Side-chain swaps in a minibinder against endoribonuclease YbeY

The target, endoribonuclease YbeY: MLTETLVEDARWTSVDLPGLAETAAQATLAHLGLDPADWEIAVLGCDDARIAALNADFRDRPQPTNVLSWPAEDRGPRDPGAAPDAPWPGDDPELGDIAIAYDTCAREAGAAGRPLAAHATHLVVHAVLHLLGYDHIRDADAALMQALEVRILCKLGIDDPY

The starting binder, 69 residues long: RRPLTQADFYRRAVRRALRAGLDYAERALARGEGITPEQLATYEALVREGPDNWDRVRRFIAREVFRPR

Predicted complex (target, then binder):
């Protein structure tokens, strides 16, 4: 298994978060030519209160957000718009950790008129790309990352979220 | 193998934040940006003691690394 998911908020069972996260993460790695068997990702399915506490502790922002990620290594490329180098699994197969909050995700999905499962799948794809060194602060980086998300989601049967 | 717990997840997150902070401090020293070799050595020692030291590491950074000289 590429992912190990802790369902802390039982509402996440409604979309089978463990299966959803595994599917989204495997599709992301496969799209980038990476072998899922080389890697491990920890996923926390939580609520707004939990993720706000994590956001406060690690980013000094005591408000809820939809997803947080903790890459095992800084893989961001120096040149804007460049793809990160392929990661090296070596002796440590950890890619990183992800937390995803039910309340914020459900609200966003409702506001966008999208199924919660589709929205959560997009957010896991997004978070895994962050673990791999993709980012969206610089315009060229954002364009690359969004194009990857759309293509990966298309393979999963999910409409372009942008 | 035992299942991942919330405490395990939190400890993993602390470990990753400590690593990121150490990488930052190493780069700051290399650029001469207000980090001394002694401060880096102290940070490295705190990180080596493990994730249970997160509060001490945060206080060390706040008190020693970012204070004006």
């Amino acid at each position: 298994m590429l992912t190990e998911t802790l369902v802390e908020d039982a509402r996440w069972t409604s979309v089978d978060l463990p299966g959803l996260a595994e599917t989204a993460a495997q599709a992301t790695l496969a799209h980038l030519g990476l072998d899922p068997a080389d890697w491990e990702i920890a996923v926390l399915g939580c609520d707004d209160a939990r993720i706000a506490a994590l956001n406060a502790d690690f980013r000094d922002r005591p408000q809820p957000t939809n997803v947080l990620s903790w890459p095992a290594e800084d893989r961001g490329p120096r040149d804007p718009g460049a793809a990160p180098d392929a990661p090296w699994p070596g002796d440590d197969p950890e890619l990183g950790d992800i937390a995803i909050a039910y309340d914020t995700c459900a609200r966003e999905a409702g506001a966008a008129g999208r199924p919660l499962a589709a929205h959560a799948t997009h957010l896991v794809v997004h978070a895994v790309l962050h673990l791999l060194g993709y980012d969206h602060i610089r315009d060229a980086d954002a364009a690359l990352m969004q194009a990857l998300e759309v293509r990966i989601l298309c393979k999963l049967g999910i409409d372009d979220p942008y | 193998r035992r299942p991942l717990t919330q405490a395990d997840f939190y400890r993993r997150a602390v470990r990753r934040a400590l690593r990121a902070g150490l990488d930052y401090a190493e780069r700051a020293l290399a650029r001469g940006e207000g980090i001394t070799p002694e401060q880096l050595a102290t940070y490295e020692a705190l990180v080596r003691e493990g994730p249970d030291n997160w509060d001490r590491v945060r206080r060390f950074i706040a008190r020693e690394v970012f204070r004006p000289r």

The site combines a hydrophobic patch with an acidic rim. The binder's first helix sets F9 against target strand residues A42, V43, L44, W70 and D97 to A99, while binder Y10, A13, V14 and A17 gather around target F58. Binder R12 and R16 form salt bridges with target E94 and D97.

All structures and binding effects here are computed, and none has been tested experimentally. Each variant is built on, and compared with, the best design so far, called the reference.

The variant carrying F9→V, A13→V and R27→F is classed as strongly affinity-reducing in prediction. No reliable bound structure emerges. Valine probably cannot fill the phenylalanine's place on the target's strands, and at binder position 13 it may crowd target F58 and W70.

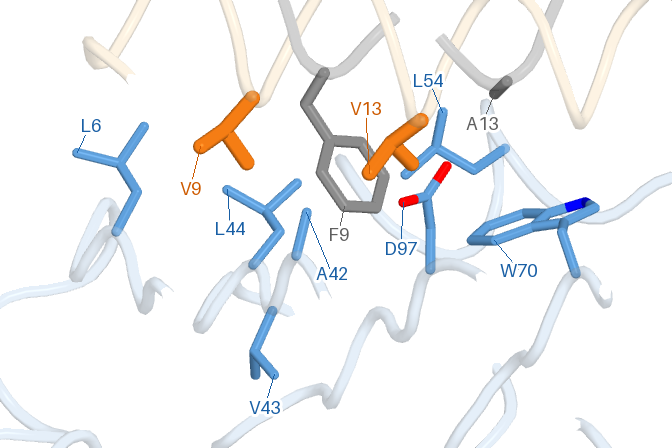
F9→V and A13→V near target V43, L44 and W70, with old side chains gray, new ones orange and target residues blue. Only one of the repeated predictions is pictured each time, with dashes for its possible hydrogen bonds; the discussion ignores those that don't recur across predictions.

Predicted binding by the F9→Q, R16→K variant trails the reference by far. Its placement is uncertain, so we reason from the old contacts. Glutamine brings a polar amide to a largely hydrophobic surface, while lysine keeps the charge facing target E94 and D97 but changes the hydrogen-bonding geometry.

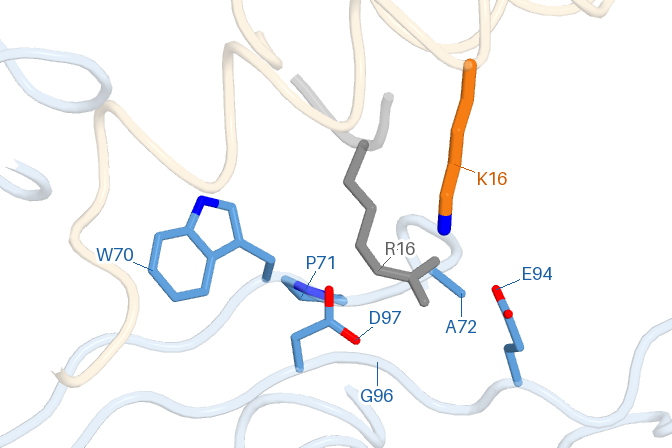
R16→K laid onto the reference pose, near target W70, E94 and D97.

P3→N, F9→V and R16→V give a much worse predicted binder, with no dependable pose. Binder P3 only grazes target E4, so the likelier losses are the aromatic packing at position 9 and the polar bonds from position 16 to the acidic rim.

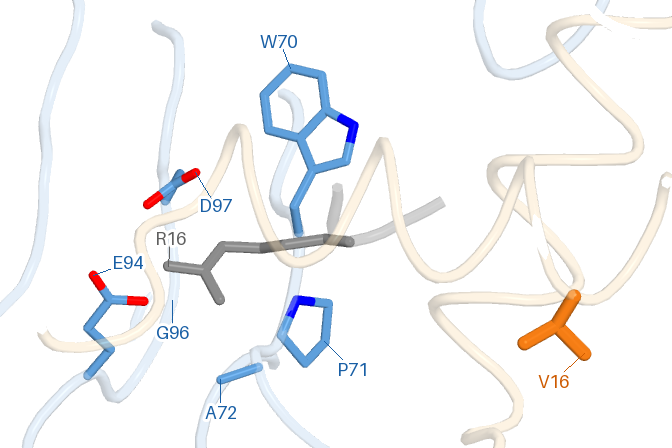
R16→V laid onto the reference pose, near target A72, E94 and D97.

After L4→V, Y10→M and W54→H, the modeled affinity is far lower. In the reference, binder loop residue L4 lies against target E4 and L6, and binder Y10 and W54 both touch target F58. The new contacts are unresolved, but methionine lacks the hydroxyl for Y10's hydrogen bond to target D57, and the smaller side chains may cover less surface.

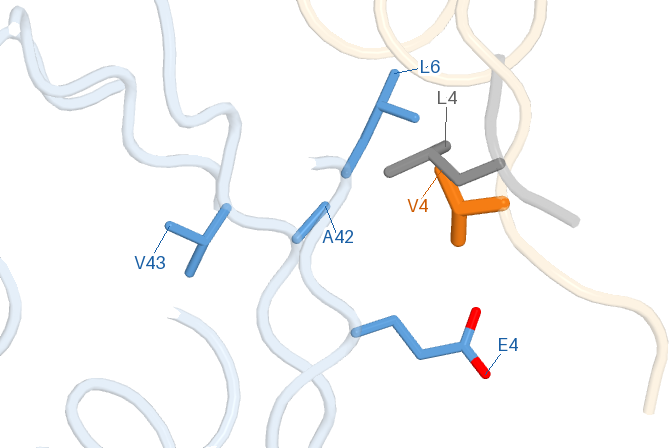
L4→V beside target E4, L6, A42 and V43.

Now, when it comes to L4→I and F9→Y, predicted binding gets much worse. Both swaps look conservative, yet the binder finds no convincing placement. Perhaps the hydrophobic patch cannot accommodate tyrosine's hydroxyl, or isoleucine's branching disturbs the backbone hydrogen bond to target E4.

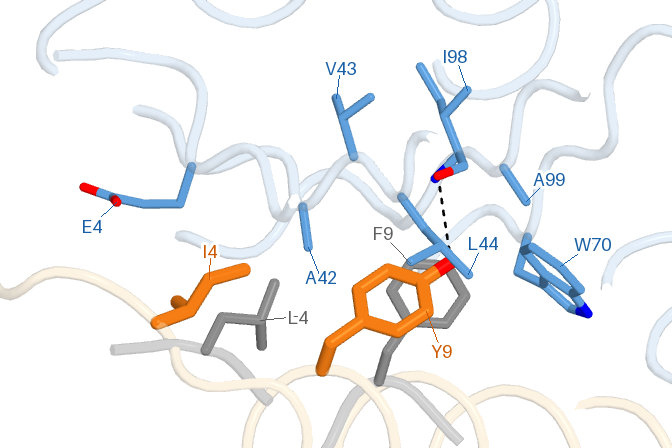
F9→Y and L4→I near target E4, V43, L44 and W70.

The complex bearing R16→H and R69→Q is predicted to be tighter than the reference complex. Histidine trades arginine's salt bridges with target E94 and D97 for hydrogen bonds. Its shorter reach may let neighbors settle: binder R12 gains a hydrogen bond to the backbone of target G96, and binder R19 pairs with target D92. The binder's terminal Q69 only brushes target R59. Neither swap is tested alone, and both enter the new reference.

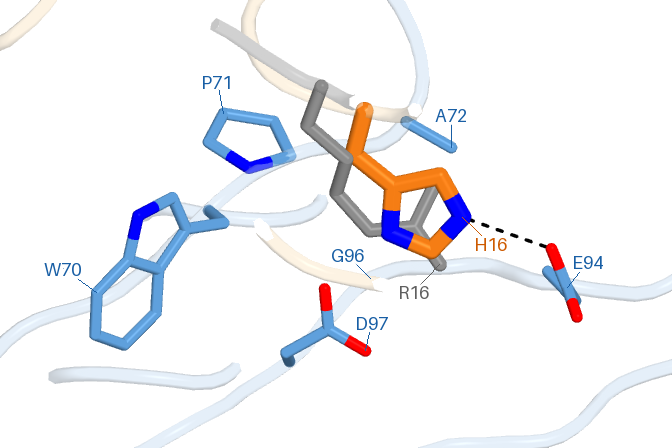
R16→H among target A72, E94, G96 and D97.

The variant with Q6→R and F66→Y is classed as roughly affinity-neutral in prediction. Binder R6 gains a salt bridge to target E8 but sits near the positive target R50, so attraction and repulsion may cancel. Binder Y66 hardly reaches target F58. Neither swap is kept.

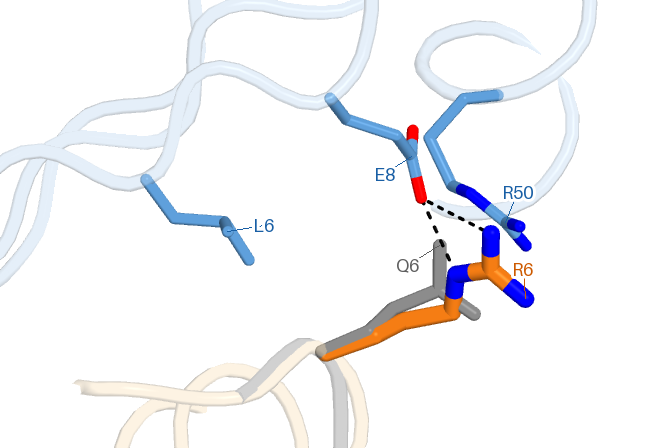
Q6→R near target L6, E8 and R50.

Binding by the F9→M, Y10→F, R12→P variant is expected to fall far below that of the reference. No trustworthy complex is obtained. The swaps remove the ring at position 9, the hydroxyl that bonds to target D57, and an arginine bridging target E94 and D97. Proline may also break the helix.

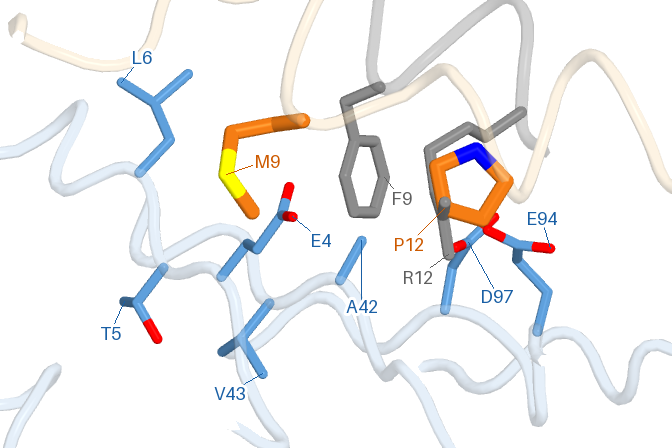
F9→M and R12→P near target A42, V43, E94 and D97.

F9→D with A20→V makes a far worse binder in the model, with no settled pose. Aspartate would bury a negative charge among hydrophobic residues and beside target D97. That seems costlier than enlarging binder A20, which touches target E73.

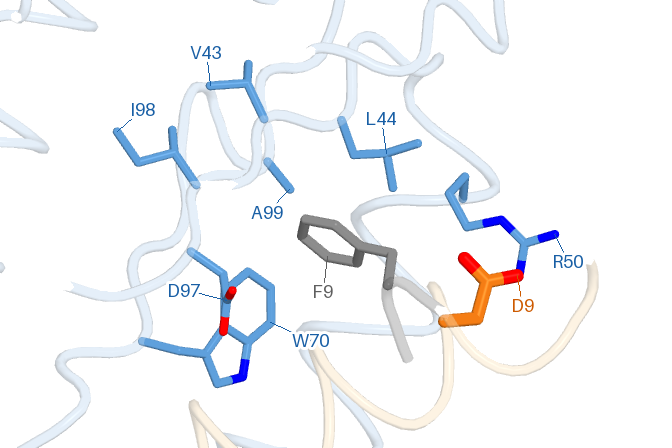
F9→D laid onto the reference pose, near target L44, W70 and D97.

After D23→E and R58→K, the computed affinity is about the same. Binder E23 hydrogen-bonds to the backbone of target D74 but approaches the like-charged target E73. On the binder's third helix, K58 keeps the salt bridge to target D57 and loses the hydrogen bond to its backbone. Gains and losses plausibly balance, and the reference stands.

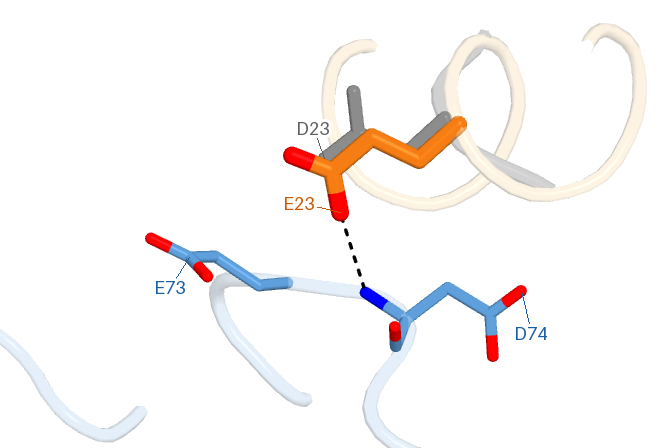
D23→E beside target E73 and D74.

With H16→R and R27→E, predicted binding gets worse. Arginine recovers its old salt bridges, but binder R12 and R19 lose their bonds to target G96 and D92, and binder position 27 lets go of target D74. This fits a preference for histidine at position 16, although the paired swaps prevent a firm assignment.

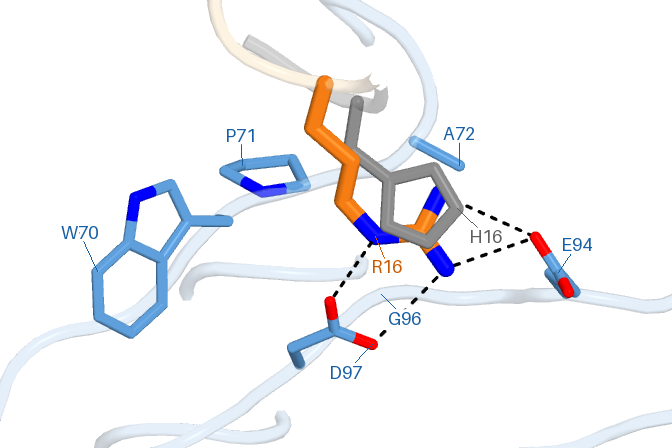
H16→R among target W70, E94, G96 and D97.

The complex carrying A13→S and R15→H is predicted to be far looser, and its geometry is unreliable. Serine would put a hydroxyl against the rings of target F58 and W70, while a mostly neutral histidine would probably give up binder R15's salt bridge to target E94.

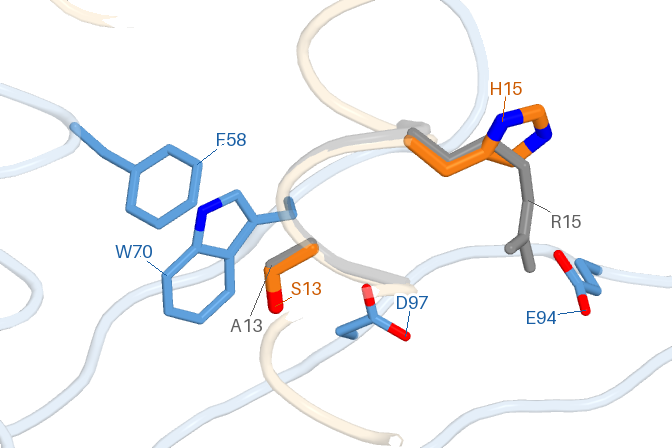
A13→S and R15→H near target F58, W70 and E94.

The variant with A20→M, F66→Y and P68→N is classed as affinity-enhancing in prediction. Where alanine touches only target E73, methionine extends across target P71, E73 and D74. In the binder's tail, two previously unengaged positions make contact, Y66 with target R59 and N68 with target I137, and binder R63 gains a salt bridge to target D60. The broader footprint may explain the gain, and all three swaps join the reference.

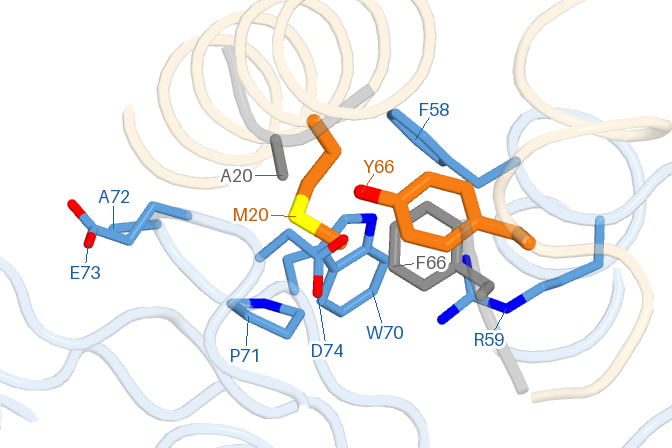
A20→M and F66→Y near target F58, R59, P71, E73 and D74.

Modeled binding by the R12→P, H16→N variant lags far behind the reference, and no clear bound arrangement appears. Proline removes the salt bridges to target E94 and D97 and lacks the backbone NH that a helix needs. Asparagine may also cover target P71 and A72 less well than histidine.

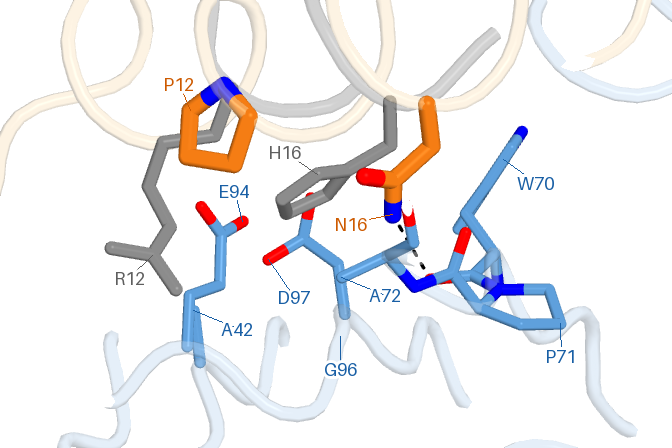
H16→N and R12→P near target P71, A72, E94 and D97.

R27→E and Y43→F give a far better predicted binder, which becomes the reference. The contacts do not explain this. Binder position 27 gives up a salt bridge to target D74 and merely skims target R78, while position 43, on the second helix, has no steady target contact before or after. An effect on the binder's own fold or overall charge is possible.

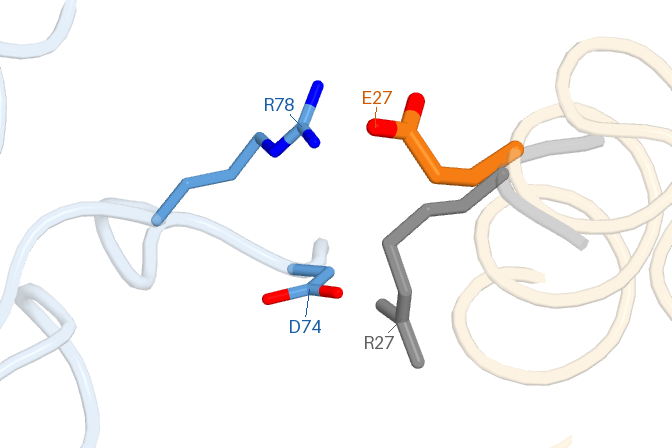
R27→E near target D74 and R78.

After F9→H and Y66→K, the expected affinity is much lower, and the binder cannot be placed with confidence. Histidine keeps a ring at position 9, but a smaller, more polar one. Binder Y66 by now rests against target F58, R59 and W70, and lysine would replace that aromatic contact with a positive charge near an arginine.

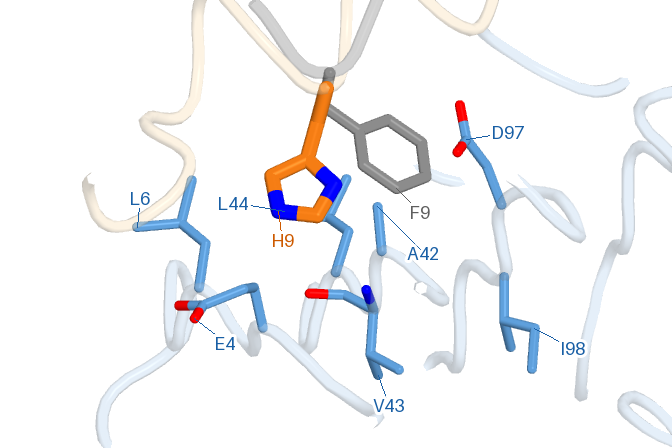
F9→H near target A42, V43, L44 and D97.

As for A17→V and D23→R, predicted binding gets far worse. Binder V17 still touches target F58, and binder R23 trades a hydrogen bond to target D74 for a salt bridge to target E73. Farther away, binder A62 and R63 lose hold of target R59 and D60. The bulkier valine may shift the binder, but the contacts account for so large a drop only in part.

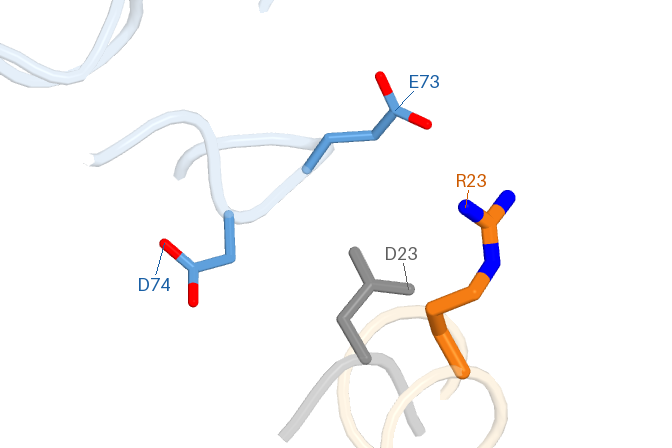
D23→R beside target E73 and D74.

The best design overall carries R16→H, A20→M, R27→E, Y43→F, F66→Y, P68→N and R69→Q. It has a confidently modeled interface and is predicted to bind far better than the start.

Its sequence: RRPLTQADFYRRAVRHALRMGLDYAEEALARGEGITPEQLATFEALVREGPDNWDRVRRFIAREVYRNQ

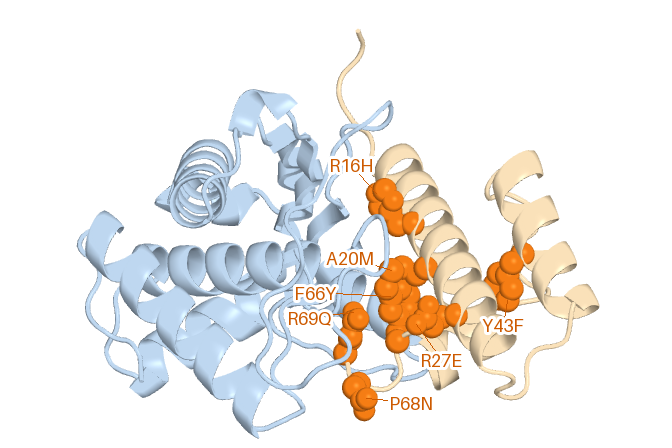
The final complex, with the target pale blue, the binder pale orange and side chains that differ from the start as orange spheres.

The predictions favor a binder helix anchored by phenylalanine at position 9. Every variant replacing it fares far worse, though always alongside other swaps. Around target F58 and W70, they favor keeping binder Y10 and W54 aromatic and A13 and A17 small. Facing target E94 and D97, they favor arginine at binder positions 12 and 15 and histidine at 16.

At the edges, the favored binder keeps L4 and extends its reach with M20, Y66 and N68, while E27 and F43 are supported only as a pair. The predictions argue against proline in the binding helix, polar or charged groups on the hydrophobic patch, and extra bulk at the two alanines. An added salt bridge is no guarantee of higher predicted affinity.